Engineer: The target is a CRM domain-containing protein from Bacillota, and the binder is a nanobody, numbered sequentially along its chain.

Target sequence: MLNNQDKKYLRGLAQEQSALIQIGKAGLSVNLYESIDLALEAHELIKVSLLKTAPIDAREAAIECAANTHSEVVHIVGRTFVLYRRSKENKLGLKK

Starting nanobody: QVQLQESGGGLVQAGGSLRLSCTTSGFTFSAFVISWFRQAPGEEREFVGAIEGRTGFIDYADSVKGRFTISRDNAKNTFYLQMNSLKTEDTAVYYCARRDMKHSGPSEFVWGQGTQVTVSS

This is the structural model for those sequences.
Amino acid sequence: MLNNQDKKYLRGLAQEQSALIQIGKAGLSVNLYESIDLALEAHELIKVSLLKTAPIDAREAAIECAANTHSEVVHIVGRTFVLYRRSKENKLGLKK
Amino acid sequence: QVQLQESGGGLVQAGGSLRLSCTTSGFTFSAFVISWFRQAPGEEREFVGAIEGRTGFIDYADSVKGRFTISRDNAKNTFYLQMNSLKTEDTAVYYCARRDMKHSGPSEFVWGQGTQVTVSS
């Protein structure tokens, strides 16, 4: 679990990131979770955005994606959310 | 064979409290979001709140913030909706639900049977 200090740090890092993954009309699916899983392993910290065609709002999408990829929600703003998951390499060097 | 069963509904006076339970079976507790919805007669289902099973992250609808609390008991595979300061507009059938896994296309909710909450003035 991320502590409040780590969430604040990660939110700062994510502020200037562009969305790596977009949710469209297909909404939540296994294919989406597989894409998020690969992105988390490669980057640990990713931003996801919802296209206006998405059948789900950002808050529900963030909760569901975090659950299904074993990641944590760092931030939700507008139609975007930020996920974090420690990779095998611990690239961001947070908790052990 | 995923099962969701709500209980704890009933008749209560305005200003009163009631605790609903959602017992789950047939899936890994910590991997899922459990959501609470409600539906009054002639209205669409309304989101009430949700809890993420692994981290305990919780989200509430604005209409119930500060009055309703979601919690869980991992040992019993049970989620709770504690409803305080009840108002007549809280009268509805309350459902717990989770999303299924679909390979493509939008996932759909798997619903419990619902439990009636009636708030009298």
């Amino acid at each position: 679990m991320l502590n409040n200090q780590d969430k604040k740090y990660l939110r700062g890092l994510a502020q200037e990131q562009s969305a790596l993954i977009q949710i469209g009309k297909a909404g939540l699916s296994v294919n989406l979770y597989e894409s998020i899983d690969l992105a988390l392993e490669a980057h640990e910290l990713i931003k996801v955005s919802l296209l206006k065609t998405a059948p789900i709002d950002a808050r529900e999408a963030a909760i569901e994606c975090a659950a299904n990829t074993h990641s944590e929600v760092v931030h939700i703003v507008g139609r975007t959310f930020v996920l974090y998951r420690r990779s095998k390499e611990n690239k961001l060097g947070l908790k052990k | 064979q995923v099962q969701l069963q709500e209980s704890g509904g009933g008749l209560v006076q305005a200003g009163g409290s009631l605790r609903l339970s959602c017992t789950t079976s047939g899936f890994t507790f910590s991997a899922f979001v459990i959501s609470w919805f409600r539906q009054a007669p002639g209205e669409e289902r309304e989101f009430v709140g949700a809890i993420e099973g692994r981290t305990g992250f919780i989200d509430y609808a604005d209409s119930v913030k500060g009055r309703f609390t979601i919690s869980r008991d991992n040992a019993k595979n049970t989620f709770y909706l504690q409803m305080n300061s009840l108002k007549t507009e809280d009268t509805a059938v309350y459902y717990c639900a989770r999303r299924d896994m679909k390979h493509s296309g939008p996932s759909e909710f798997v619903w419990g049977q619902g439990t009636q909450v009636t708030v009298s003035s």

How does the nanobody sit on the target?

Analyst: The predictions can't place it reliably, so its contacts are unknown. Every structure and binding effect we discuss is computed rather than measured.

Engineer: Describe the change in predicted affinity from R99L, in the binder's CDR3.

Analyst: Predicted affinity falls. This variant has no dependable placement either, so contacts can't explain why. The start remains the parent sequence, meaning the best design so far.

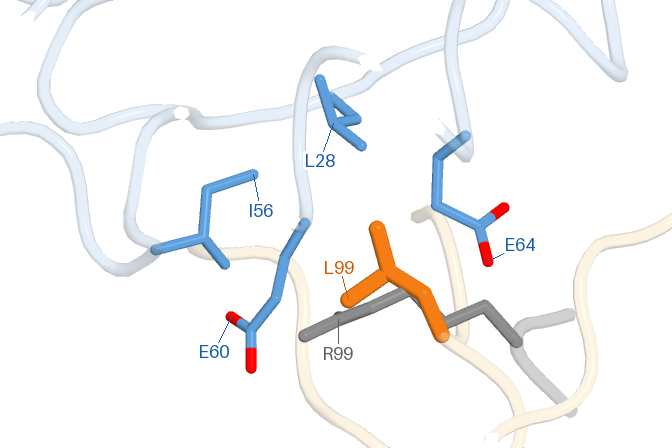
R99L near target L28, I56, E60 and E64, with the old side chain gray, the new one orange and target residues blue. The close-ups each come from a single predicted structure, whose polar contacts are dashed; the description keeps to bonds found in a majority of the models.

Engineer: Does E52V, in CDR2, make this a better binder?

Analyst: No, it's predicted to be a worse one. With valine replacing the acid, the binding mode is still unresolved, and so is the cause.

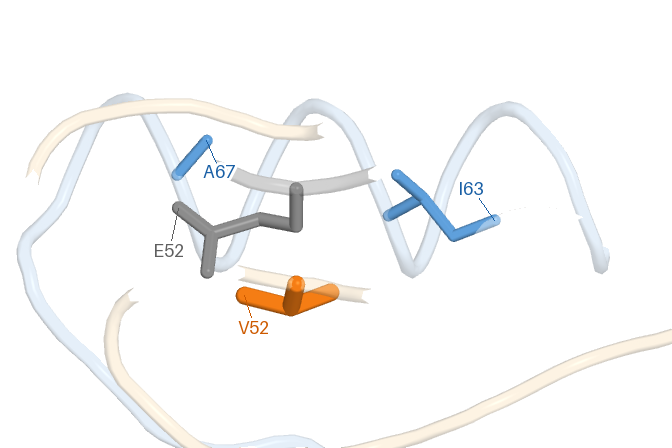
E52V beside target I63 and A67.

Engineer: Which direction does binding move with R99H?

Analyst: Downward, in the prediction, again with no clear pose. Histidine and leucine both lack arginine's reach and steady positive charge, which may matter here.

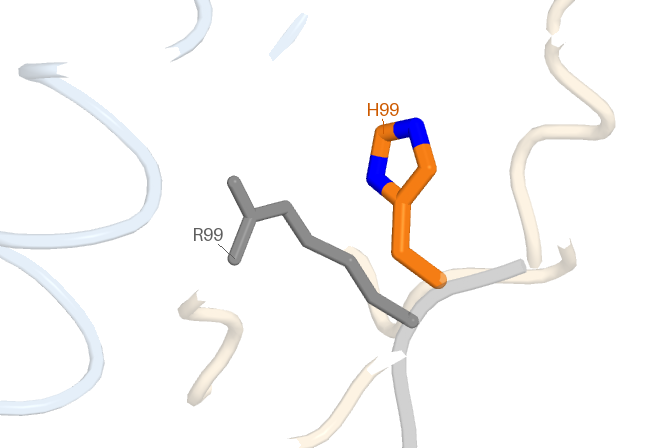
R99H, with the parent laid onto the variant's pose and no target residue close enough to draw.

Engineer: What happens to predicted affinity with P106V, in CDR3?

Analyst: It rises sharply, and this variant becomes the parent sequence. The nanobody now has a defined pose, though its V106 only grazes target loop residues A26, L28 and S29. The benefit may come from removing proline's rigid ring, letting the neighboring backbone pair with that loop.

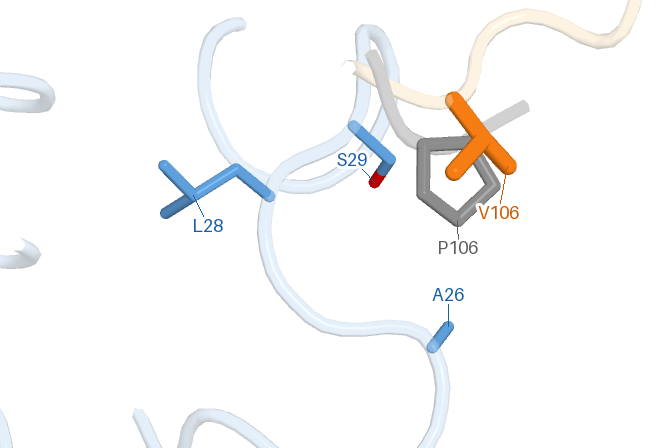
P106V near target A26, L28 and S29, with the earlier binder laid onto the new pose.

Engineer: Binder D59, in CDR2, rests against target R59. Does D59F improve binding?

Analyst: No, predicted binding is far weaker, and the pose becomes uncertain. A small acid probably suits the target's positive arginine better than a bulky, neutral ring does.

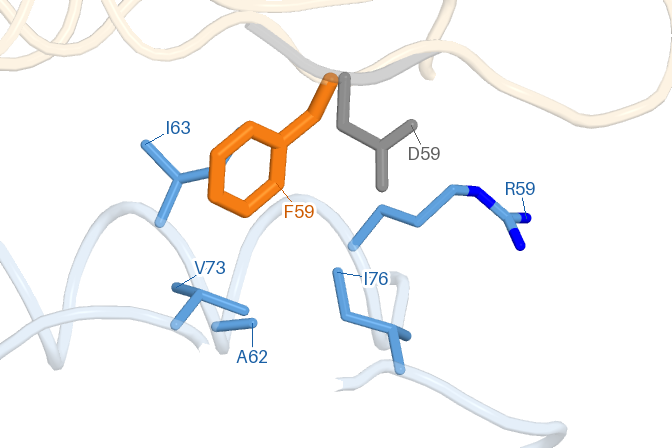
D59F laid onto the parent's pose, near target R59, I63, V73 and I76.

Engineer: In CDR3, the backbone of G105 hydrogen-bonds to that of target V30. Which way does G105N move binding?

Analyst: Steeply downward, as modelled, with no reliable placement left. The loop may need a backbone shape that glycine adopts most easily.

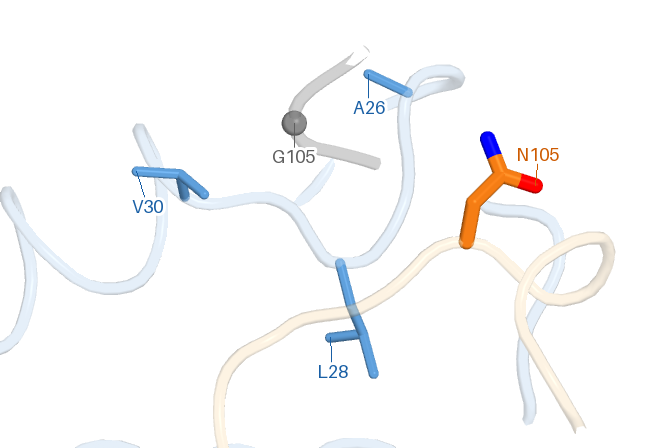
G105N laid onto the parent's pose, near target A26, L28 and V30.

Engineer: Binder R99 lies against target L28 and E64 and forms a salt bridge with E60. Describe the effect of R99G.

Analyst: Predicted affinity falls a long way, and the nanobody no longer settles into a clear position. Glycine offers neither packing surface nor a charge for this acidic stretch of helix, which likely explains the drop.

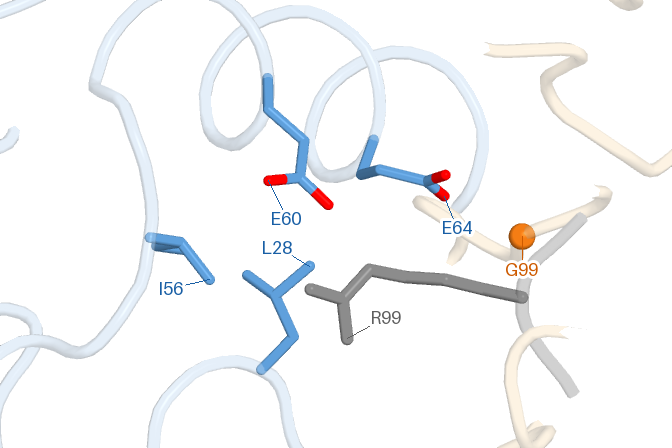
R99G laid onto the parent's pose, near target L28, I56, E60 and E64.

Engineer: F109, in the binder's CDR3, touches target E60. Does F109R make a better binder?

Analyst: Yes, it's predicted to, and the mutation joins P106V in the parent sequence. R109 forms a salt bridge with target E60, plausibly a better match for a carboxylate than an aromatic ring is. Binder F37 also comes against E60, while binder T55 leaves target M1.

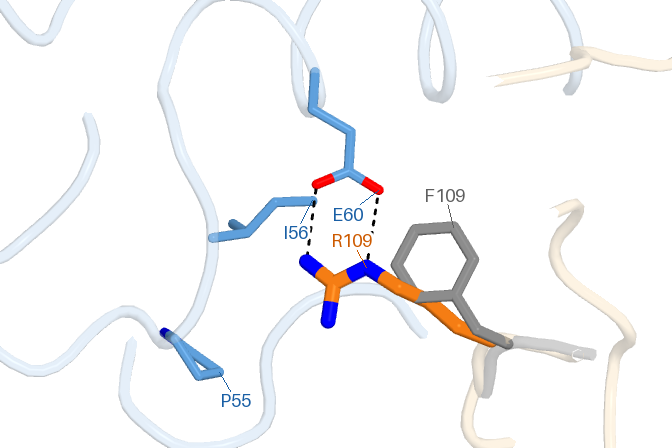
F109R beside target P55, I56 and E60.

Engineer: In this new parent sequence, G105 still bonds to the backbone of target V30. Where does binding go with G105N now?

Analyst: Far downward again, by prediction. This time N105 keeps the hydrogen bond and even adds packing against V30, so the contacts don't explain the loss. Backbone strain remains a possibility.

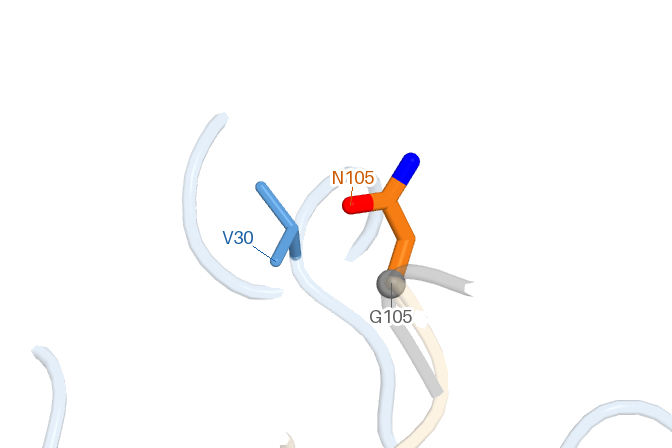
G105N beside target V30.

Engineer: Binder S107, in CDR3, nestles against target L28, and their backbones share a hydrogen bond. How does predicted affinity respond to S107D?

Analyst: It drops sharply. D107 hardly reaches L28, and that hydrogen bond disappears along with the one from binder G105 to target V30. A charge beside the nonpolar leucine may push this whole segment out of position.

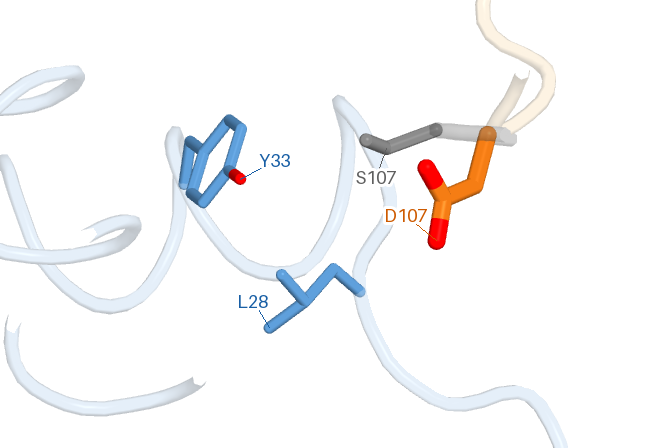
S107D near target L28 and Y33.

Engineer: Binder E52 sits against I63 and A67 on the target helix. Is E52L an improvement?

Analyst: No, it's expected to bind far worse, and its placement is unreliable. Leucine looks suited to those nonpolar neighbors, so the contacts offer no explanation. Since valine also loses ground here, glutamate's charge or shape may help organize the binder's loops.

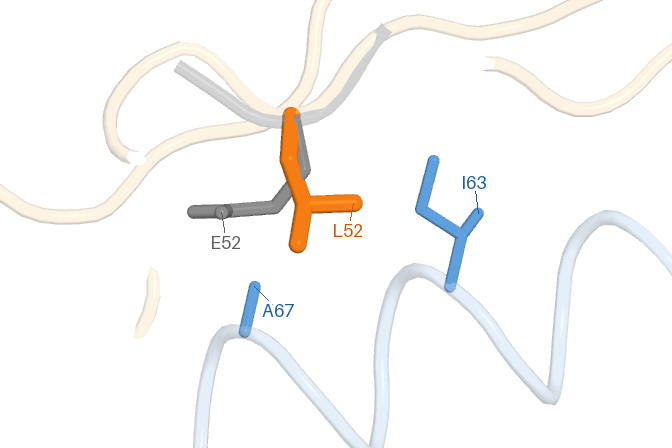
E52L laid onto the parent's pose, near target I63 and A67.

Engineer: V33, in CDR1, contacts target I63 and E64. Which direction does V33W take binding?

Analyst: Strongly downward in the predictions, which no longer give a clear pose. Tryptophan is probably too large for the space against the helix.

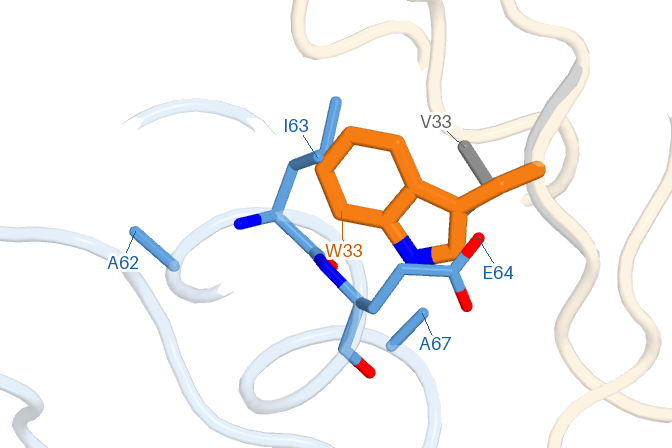
V33W laid onto the parent's pose, near target A62, I63, E64 and A67.

Engineer: Binder R99 still touches target L28 and E64 and pairs with E60. Describe what R99G does with R109 present.

Analyst: Predicted affinity falls, though less severely than before. G99 merely brushes E64, and the salt bridge from this position is gone. Binder M101 loses target V30, while binder T55 regains target M1. R109 may cushion the loss by giving E60 another positive partner.

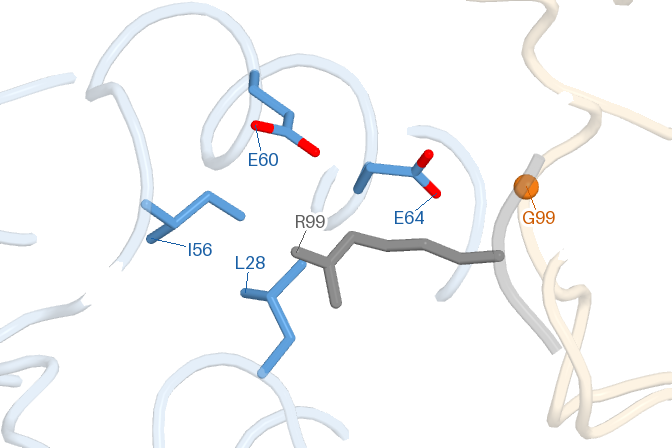
R99G near target L28, I56, E60 and E64.

Engineer: F32, in CDR1, has no consistent contact with the target. Does F32Y make a better binder?

Analyst: No, predicted binding is about the same, so the parent sequence stays. Tyrosine makes no lasting contact either, and its hydroxyl presumably has little to act on.

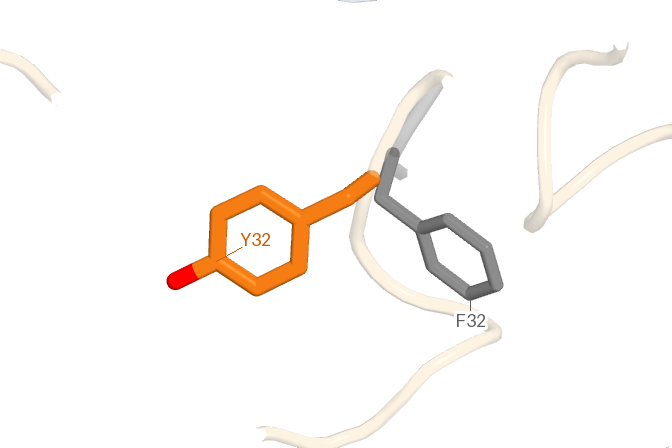
F32Y, with no target residue close enough to draw.

Engineer: Which way does binding move with G105K, at the glycine bonded to target V30's backbone?

Analyst: Sharply downward, as computed, and the pose is uncertain. Lysine and asparagine are quite different yet both costly, which suggests this position needs glycine's flexibility.

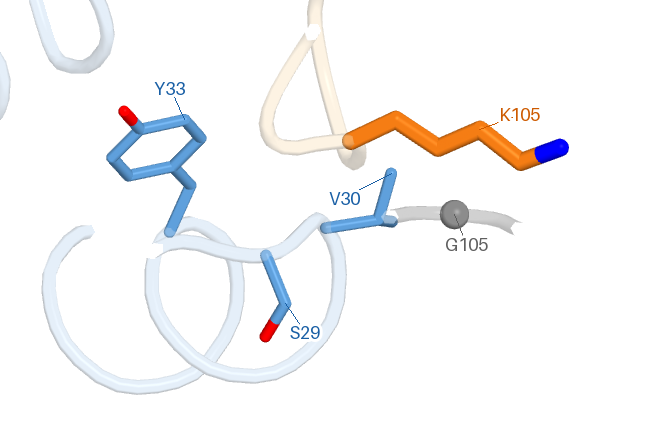
G105K laid onto the parent's pose, near target S29, V30 and Y33.

Engineer: On the current parent sequence, R99L replaces the arginine that meets target L28, E60 and E64. What is the change in predicted affinity?

Analyst: A large fall. L99 still touches E64 but loses L28 and the E60 salt bridge. New hydrogen bonds, from binder S35 to target E60 and binder S107 to target L28's backbone, don't compensate. As with glycine and histidine, the likely problem is the loss of arginine's reach and charge.

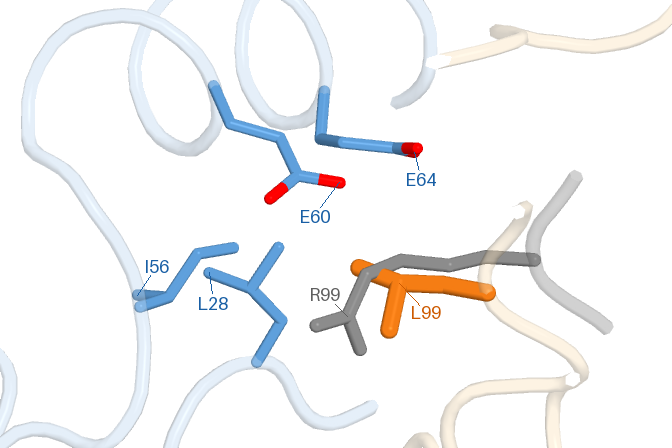
R99L near target L28, I56, E60 and E64.

Engineer: F57, in CDR2, lies on target I63 and V73. Does F57I help?

Analyst: No, modelled binding is much weaker. I57 touches target M1 instead, and binder V33 loses target I63. Being hydrophobic apparently isn't enough, and covering this patch may take the broad ring.

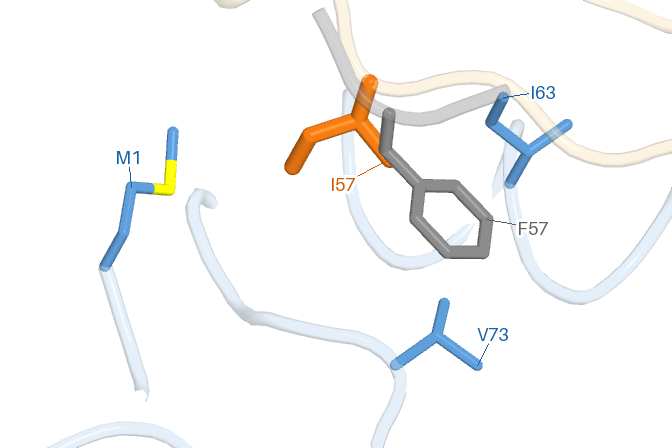
F57I near target M1, I63 and V73.

Engineer: Binder V33 leans on target I63 and E64 in the parent sequence. Where does binding move with V33A?

Analyst: Upward, by prediction, and the mutation is kept. A33 retains only E64, but binder F57 and D59 both gain contact with target I76. A smaller side chain may let CDR2 settle closer, which also fits the tryptophan result.

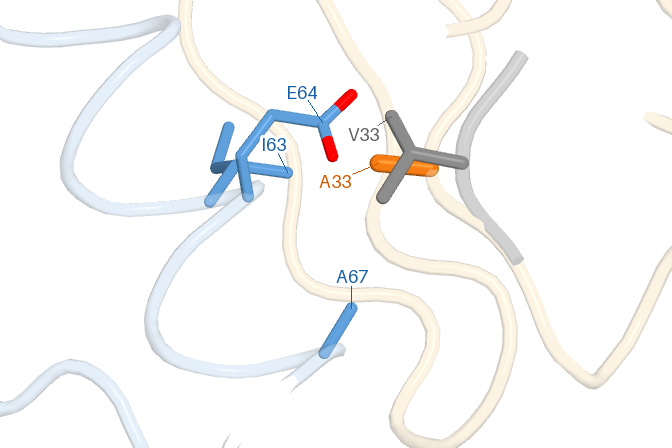
V33A beside target I63, E64 and A67.

Engineer: Which design is best overall?

Analyst: V33A+P106V+F109R, which is predicted to bind far better than the start and has a confidently modelled interface.

Its sequence is: QVQLQESGGGLVQAGGSLRLSCTTSGFTFSAFAISWFRQAPGEEREFVGAIEGRTGFIDYADSVKGRFTISRDNAKNTFYLQMNSLKTEDTAVYYCARRDMKHSGVSERVWGQGTQVTVSS

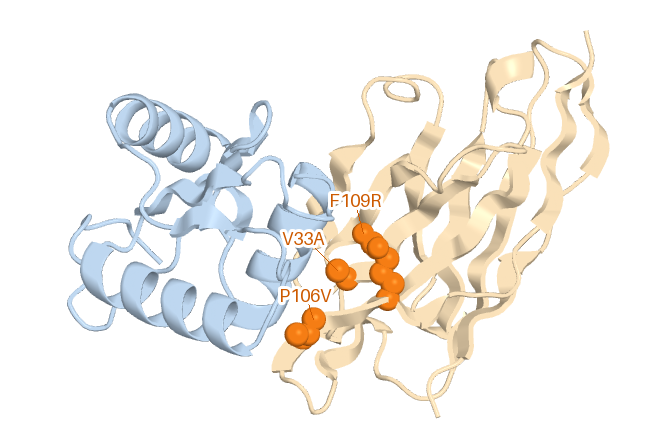
The final complex, with the target pale blue, the binder pale orange and the side chains of V33A+P106V+F109R as orange spheres.

Engineer: What does this target want from a binder?

Analyst: The predictions favor long, positive side chains facing target E60, supplied by binder R99 and R109, with framework F37 and F47 packed alongside. For the nonpolar patch of target I63, V73 and I76, they favor an aromatic ring at binder position 57, together with a small residue at 33 against the helix. They also favor keeping the binder's acidic E52 and D59.

Along the target loop, binder G105 and S107 pair backbone to backbone with V30 and L28, and valine is preferred over proline between them. Predicted binding suffers from replacing the glycine at binder position 105, adding an acid at 107, putting large rings at 33 or 59, or giving up R99 or F57.